The target is the anti-sigma factor antagonist from an Acidimicrobiia bacterium.

Target sequence: MSKHLTVDVSSEGDWYVVSVTGEVDLATAPSLRRALEDAGESSNAVLADLSGVSFMDSTGLRVLIAAHHGLEAAGGKFAVVPGDGAVARLLDITGVDDHIAVYENVSEAVGG

Starting binder sequence: DDLEELLQVFAGLFPDFFEEVIDSIDEDALDRLAEAIYGDDGPFMKTMIRRLKKFIRERRKRKR

Co-folded model of the target and the binder:
């Protein structure tokens, strides 16, 4: 029944970091959505560290787009660390990274 | 295949579009559709349609 998605939260610089491991699809996207919504209630600067995500489809991408809109509407910011795998490829072919801020790693988002 | 993957993602995000329709939509129609139907998602849709058009054209060149 349940799919595997692990979410851990931390603070790095001004960012509230949501670190995600596993696969994001129809079954797990609601868990990611809840995690990002909770993060946005806690902080105006939410960074989704997706470097541990091995798969993402359109349901996952919709969650990212919604988080982007929610943070922007609240006057905050949302950004993604896609890693170098499935999420990075998805953002590249769709062009979503033209609209949502992307960092190579959490250190880059913190700004050194 | 990047085109097939992008089309699957697009269909999940913006249902009701087909490859033939996407190729034929002009910029003015795209702008009106994006603003009228998709609101804040409009910029994402416009970007994806432009990429789809590019991939469709490149695939047609390879098939010849």
């Amino acid at each position: 029944m349940s799919k595997h998605l692990t979410v851990d939260v931390s603070s790095e610089g001004d960012w509230y970091v949501v670190s995600v491991t596993g696969e994001v699809d129809l079954a797990t996207a609601p868990s990611l959505r809840r995690a990002l919504e909770d993060a946005g209630e806690s902080s105006n600067a939410v960074l989704a560290d997706l470097s541990g995500v091995s798969f993402m489809d359109s349901t996952g991408l919709r969650v990212l787009i919604a988080a982007h809109h929610g943070l922007e509407a609240a006057g905050g910011k949302f950004a993604v660390v896609p890693g170098d795998g499935a999420v990075a490829r998805l953002l590249d072919i769709t062009g979503v990274d033209d609209h949502i801020a992307v960092y190579e790693n959490v250190s880059e988002a913190v700004g050194g | 295949d990047d085109l097939e993957e992008l089309l699957q993602v697009f269909a999940g995000l913006f249902p009701d579009f087909f490859e033939e329709v996407i190729d034929s939509i002009d910029e003015d129609a795209l702008d009106r559709l994006a603003e009228a139907i998709y609101g804040d998602d409009g910029p994402f849709m416009k970007t994806m349609i432009r990429r789809l058009k590019k991939f469709i054209r490149e695939r047609r060149k390879r098939k010849r």

The structures and the effects on binding described here are all computed, and none has been measured.

The first variant carries F44S. In the starting design, which is the initial parent, Phe44 projects from the binder's helix 4 into a patch formed by the target's Ile65, His68, His69, Val96, His99 and Ile100. With serine there, predicted binding is greatly reduced, and the binder can no longer be placed reliably on the target. A small hydroxyl side chain probably cannot cover the largely nonpolar surface that the phenyl ring buries.

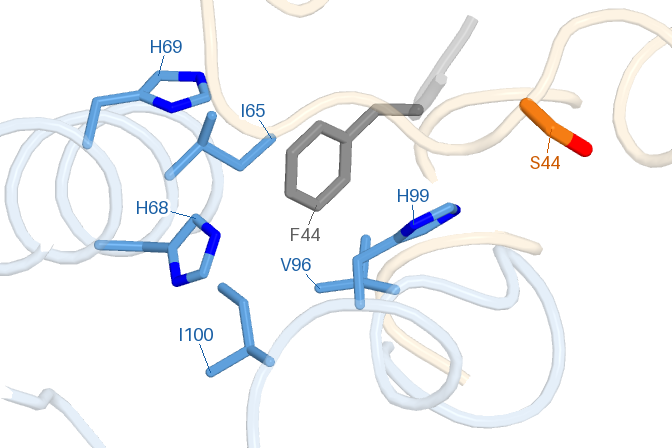
F44S overlaid on the parent's pose, with the old side chain in gray, the new one in orange, and target residues Ile65, His68, His69, Val96, His99 and Ile100 in blue. In every panel, a dashed line is a polar contact in that particular model; the text goes by what most predictions agree on, which may be fewer bonds.

V9M and R51Y come together. The binder's Val9, in helix 1, rests against the target's Leu90 and Thr94, while Arg51, in helix 4, hydrogen-bonds to the backbone of target Asp92 and forms a salt bridge with Asp98. The pair underperforms badly in silico and yields no dependable complex. Tyrosine cannot make the salt bridge, and methionine may fit poorly in valine's place, but their effects cannot be separated.

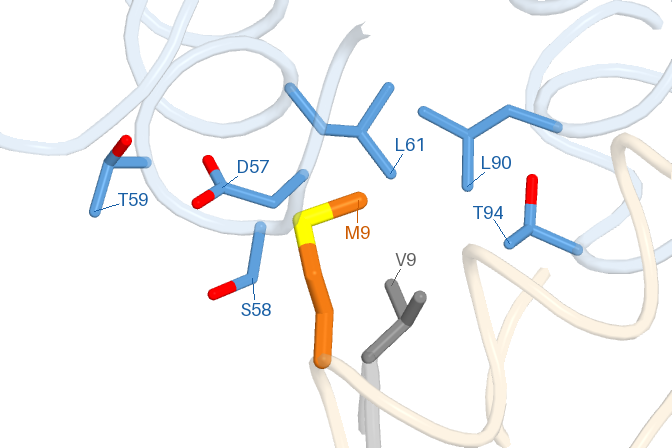
V9M superimposed on the parent's pose, near target residues Ser58, Leu61, Leu90 and Thr94.

Another variant combines D40H with F44W. The binder's Asp40 lies in a loop and leans on target His69, at the edge of the patch that Phe44 occupies. Predicted binding falls far below the parent's, and the docking becomes uncertain. Tryptophan is still aromatic, but its indole may be too large for the site; the loop mutation could also contribute.

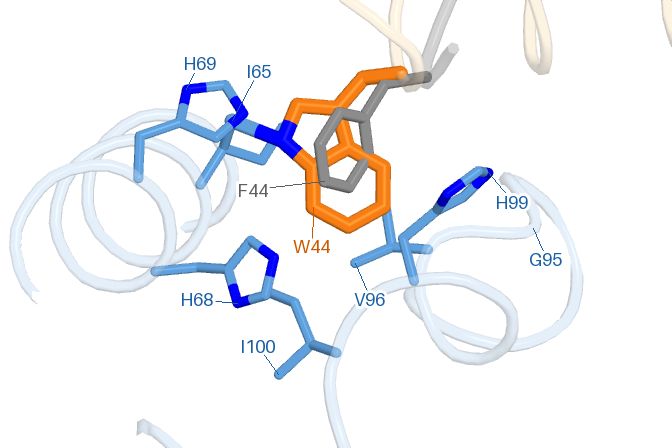
F44W among target residues Ile65, His68, His69, Val96, His99 and Ile100.

D41E lengthens an acidic side chain in the binder's helix 4, where Asp41 hydrogen-bonds to target His69. This variant underperforms the parent in silico, with no trustworthy pose to inspect. Since the charge is the same, the likely cause is the extra methylene, which could misplace the carboxylate or change how the start of the helix is stabilized.

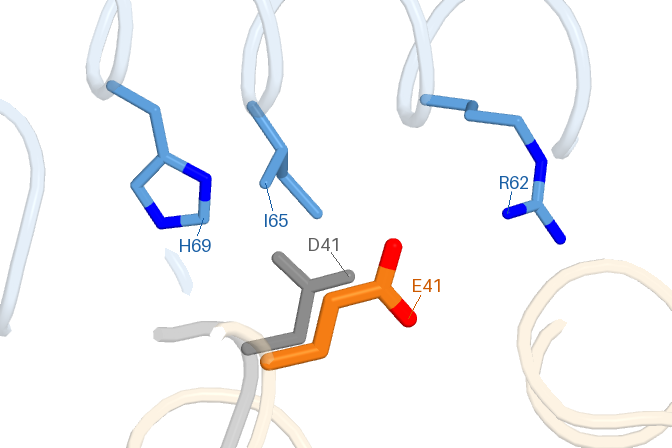
D41E with target residues Arg62, Ile65 and His69.

D40N turns the binder's loop aspartate, which lies against target His69, into a neutral amide. Predicted binding is reduced, and the binder's placement is in doubt. Asparagine is nearly the same size, so the carboxylate itself seems to matter here, either to the neighboring histidine or to the shape of the loop.

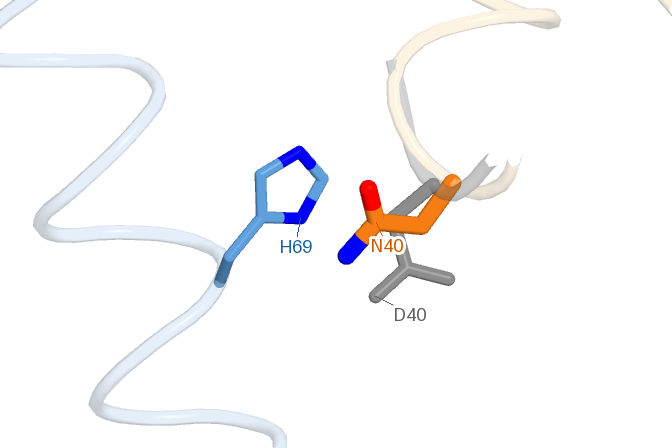
D40N beside the target's His69.

P43L and F44L alter adjacent residues of the binder's helix 4. Pro43 makes a backbone hydrogen bond to target His99, and Phe44 sits in the patch around target Ile65 and Val96. In silico the double mutant underperforms, and no well-defined complex emerges. Leucine is hydrophobic but lacks the ring's broad face, and replacing proline may alter the local backbone. Either could account for the loss.

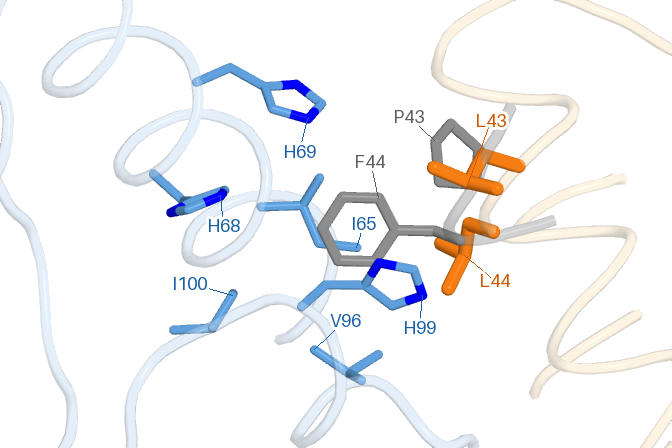
P43L and F44L with target residues Ile65, His68, His69, Val96, His99 and Ile100.

Farther along helix 4, M48N replaces a methionine that contacts the target's Thr94. The result is a large reduction in predicted binding, without a reliable bound arrangement. Met48 lies one turn from Phe44 and plausibly extends the same nonpolar face of the binder, which a short, polar amide would interrupt.

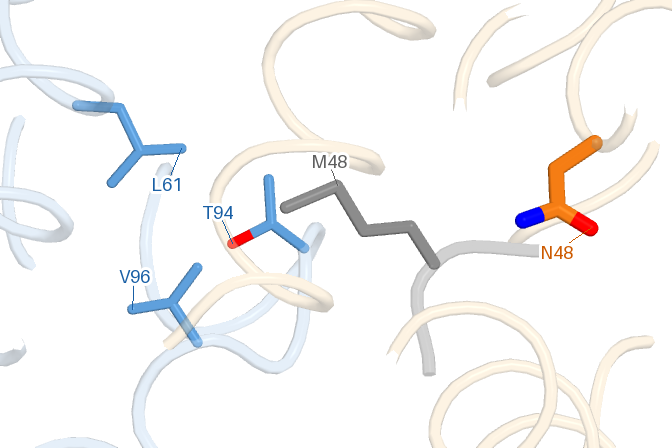
M48N laid onto the parent's pose, with target residues Leu61, Thr94 and Val96.

D41N removes the charge from the binder's Asp41, the hydrogen-bond partner of target His69, while keeping its length. This variant outperforms the parent in silico and becomes the new parent. Asn41 still hydrogen-bonds to His69, so the contacts alone do not explain the gain. Taken with D41E, it suggests that a short, neutral polar group suits this position, perhaps because an amide is easier to desolvate than a carboxylate.

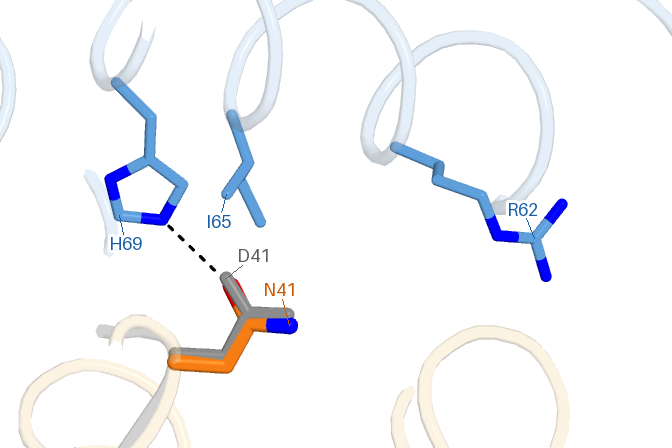
D41N with target residues Arg62, Ile65 and His69.

On the Asn41 background, F18R and F55A remove two of the binder's aromatic rings. Phe18, in a loop, has no persistent contact with the target, and Phe55, in helix 4, only grazes target Ile93. Predicted binding is reduced. Neither new side chain engages the target, and elsewhere the binder's Leu13 loses touch with target Leu61, as does Asp40 with target His69. These distant losses suggest that one or both rings help support the binder's fold.

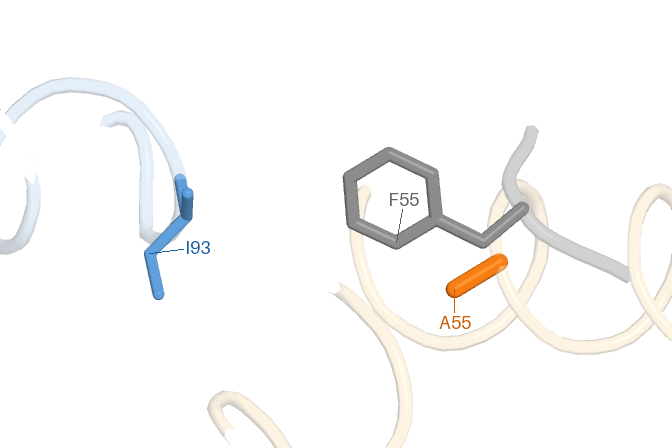
F55A and the target's Ile93.

R51E reverses the charge of the binder arginine that pairs with target Asp98 and hydrogen-bonds to the backbone of Asp92. It underperforms by a wide margin in silico, leaving no credible pose. Glutamate cannot donate that hydrogen bond and would bring negative charge close to Asp98, so repulsion probably compounds the loss of arginine's interactions.

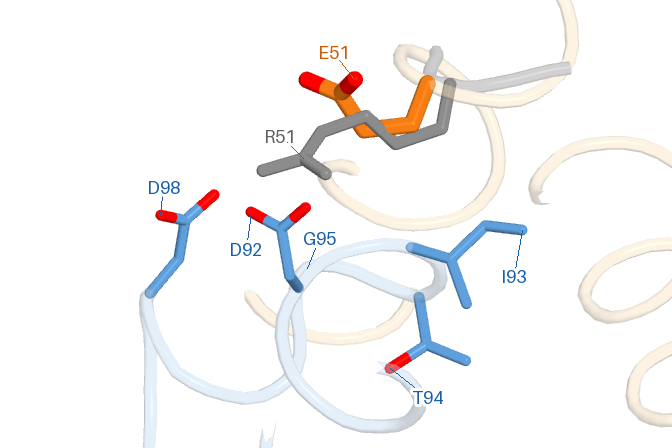
R51E overlaid on the parent's pose, with target residues Asp92, Ile93, Thr94, Gly95 and Asp98.

V9L enlarges the helix 1 valine that sits against the target's Leu90 and Thr94. Predicted binding is essentially unchanged, and the parent keeps valine. Leu9 retains those contacts and also reaches target Ser58. The site appears to have room for a slightly larger aliphatic group, although touching more of the target brings no evident benefit.

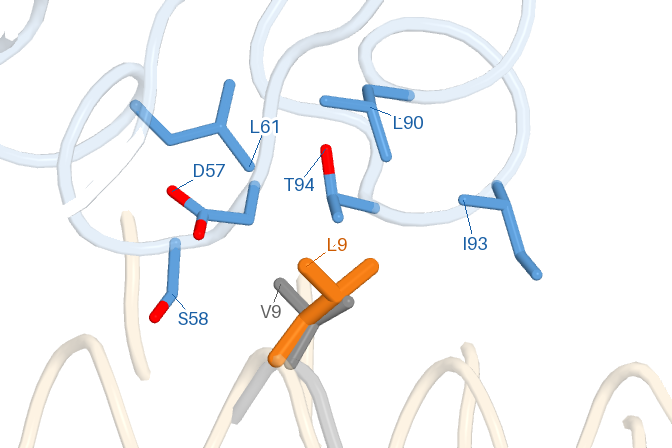
V9L among target residues Ser58, Leu61, Leu90, Ile93 and Thr94.

M48L and F55D both fall in the binder's helix 4, where Met48 meets target Thr94 and Phe55 brushes target Ile93. Together they sharply reduce predicted binding, and the complex cannot be modelled with confidence. Branched leucine may not fit where flexible methionine does, or aspartate may disturb nonpolar packing around position 55. The blame cannot be assigned to either alone.

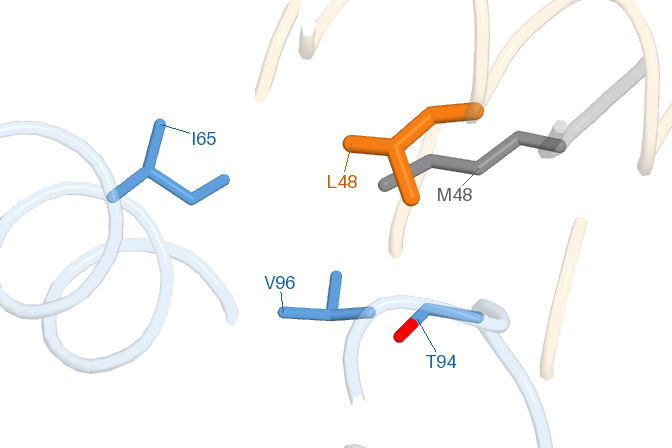
M48L with target residues Ile65, Thr94 and Val96.

F44I puts a beta-branched aliphatic side chain in place of the binder's ring that lies among target Ile65, His68, His69, Val96, His99 and Ile100. The variant underperforms severely in silico. Of that patch, Ile44 reaches only Ile65 and His99. The binder's Asp40 and Asn41 both lose their hold on target His69, and Leu13 parts from target Leu61. New packing of binder Thr47 against target His99, and of Met48 against target Val96, does not compensate. Hydrophobicity alone seems insufficient: the ring's shape and reach probably help seat the surrounding interface.

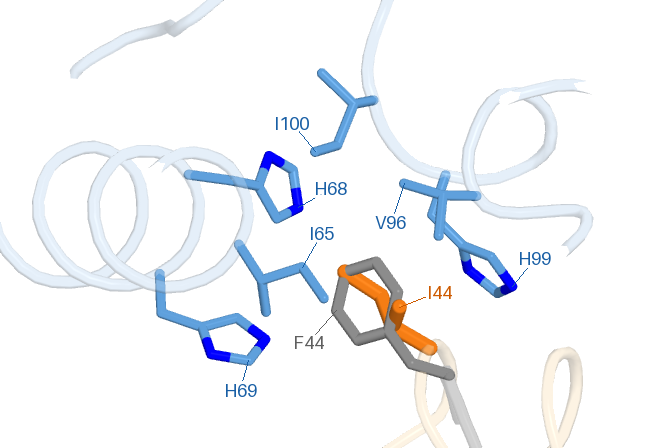
F44I among target residues Ile65, His68, His69, Val96, His99 and Ile100.

L3F and F55L exchange residue types between the binder's helices 1 and 4. Leu3 makes no lasting contact with the target, and Phe55 only skims target Ile93. Predicted binding is greatly improved, and both mutations join Asn41 in the new parent. Neither Phe3 nor Leu55 steadily touches the target, yet binder Val9 now reaches target Ser58, and Arg51 settles against target Thr94. Repacking within the binder may present these helices more favorably, though the effect is indirect and neither mutation can be credited separately.

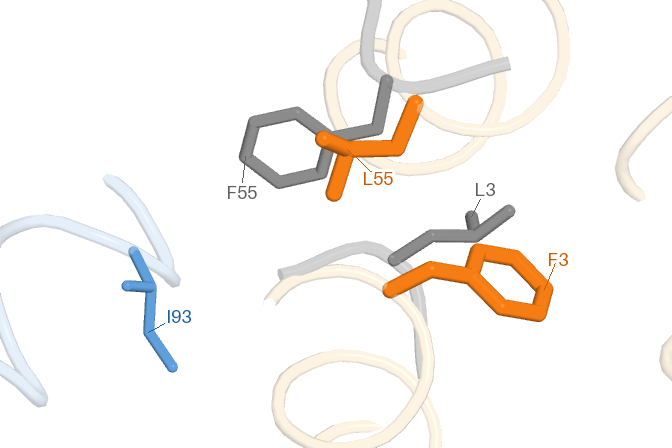
L3F and F55L, shown with the target's Ile93.

F14S changes a binder loop residue that has no stable contact with the target. Against the new parent, predicted binding drops steeply, and no convincing docked structure remains. Lost target contacts at this position cannot be the explanation. More likely, Phe14 packs within the binder and steadies the segment carrying its neighbor Leu13, which does face the target.

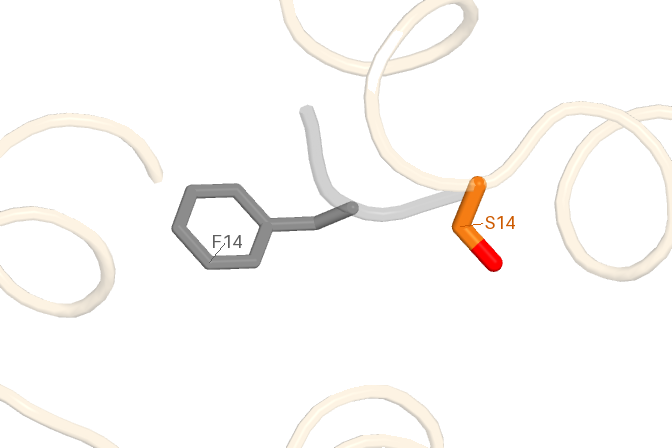
F14S, with no target residue close enough to be drawn.

S24E is paired with D40P. The binder's Ser24, in helix 2, has no consistent partner on the target, while Asp40 rests on target His69. This variant underperforms in silico, so neither mutation is kept. Glu24 finds no steady partner either, and Pro40 scarcely reaches His69. Binder Leu13 picks up target Ile65, but Val9 loses target Ser58 and Arg51 loses target Thr94. Proline may reshape the loop and shift the binder, in line with the other hints that position 40 prefers aspartate, although S24E could share responsibility.

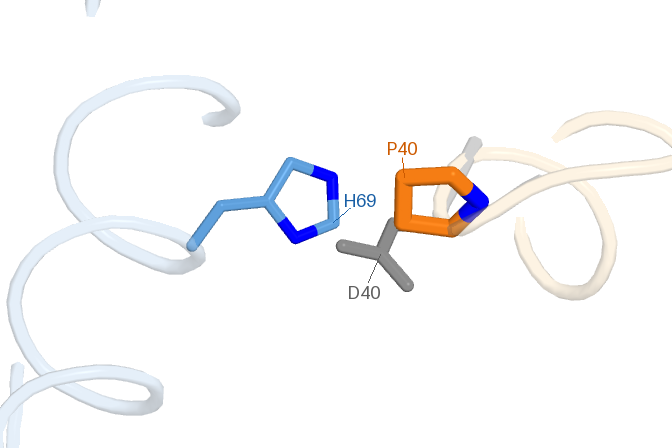
D40P beside the target's His69.

The best design overall carries L3F, D41N and F55L. It far outperforms the starting design in silico, and its interface is predicted with confidence.

Final binder sequence: DDFEELLQVFAGLFPDFFEEVIDSIDEDALDRLAEAIYGDNGPFMKTMIRRLKKLIRERRKRKR

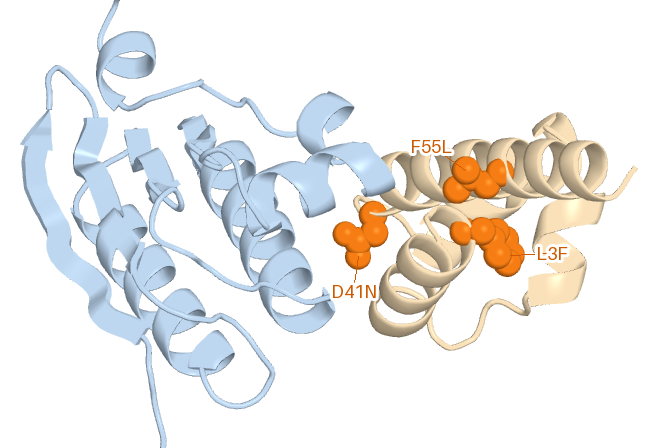
The whole final complex, with the target in pale blue, the binder in pale orange, and the side chains changed by L3F, D41N and F55L as orange spheres.

The predictions favor a binder that covers this target's nonpolar surface with helices 1 and 4 and places polar partners around it. At the center, binder position 44 wants phenylalanine, spread across target Ile65, His68, His69, Val96, His99 and Ile100. Position 48 does best with methionine against target Thr94, and position 51 with arginine, which serves both target Asp98 and the backbone of Asp92. Beside target His69, the preference is for aspartate at 40 and asparagine at 41, so the same acid-to-amide mutation has opposite predicted effects at adjacent positions.

On helix 1, position 9 accepts valine or leucine against target Leu90 and Thr94. Other contacts in the best model are not tested individually: binder Leu13 lies against target Ser58, Leu61 and Arg62, the Gly12 backbone hydrogen-bonds to target Arg62, Asp2 and Glu5 form salt bridges with target Arg89, and Thr47 and the Pro43 backbone hydrogen-bond to target His99.

Behind the interface, the predictions favor hydrophobic support, with Phe14 retained and Phe3 paired with Leu55. They argue against replacing Phe44, even with another hydrophobic residue, and against a short polar residue at 48, an acid at 51, a longer acid at 41 or the loss of Asp40. They also warn against making a nonpolar binder residue polar merely because it does not touch the target.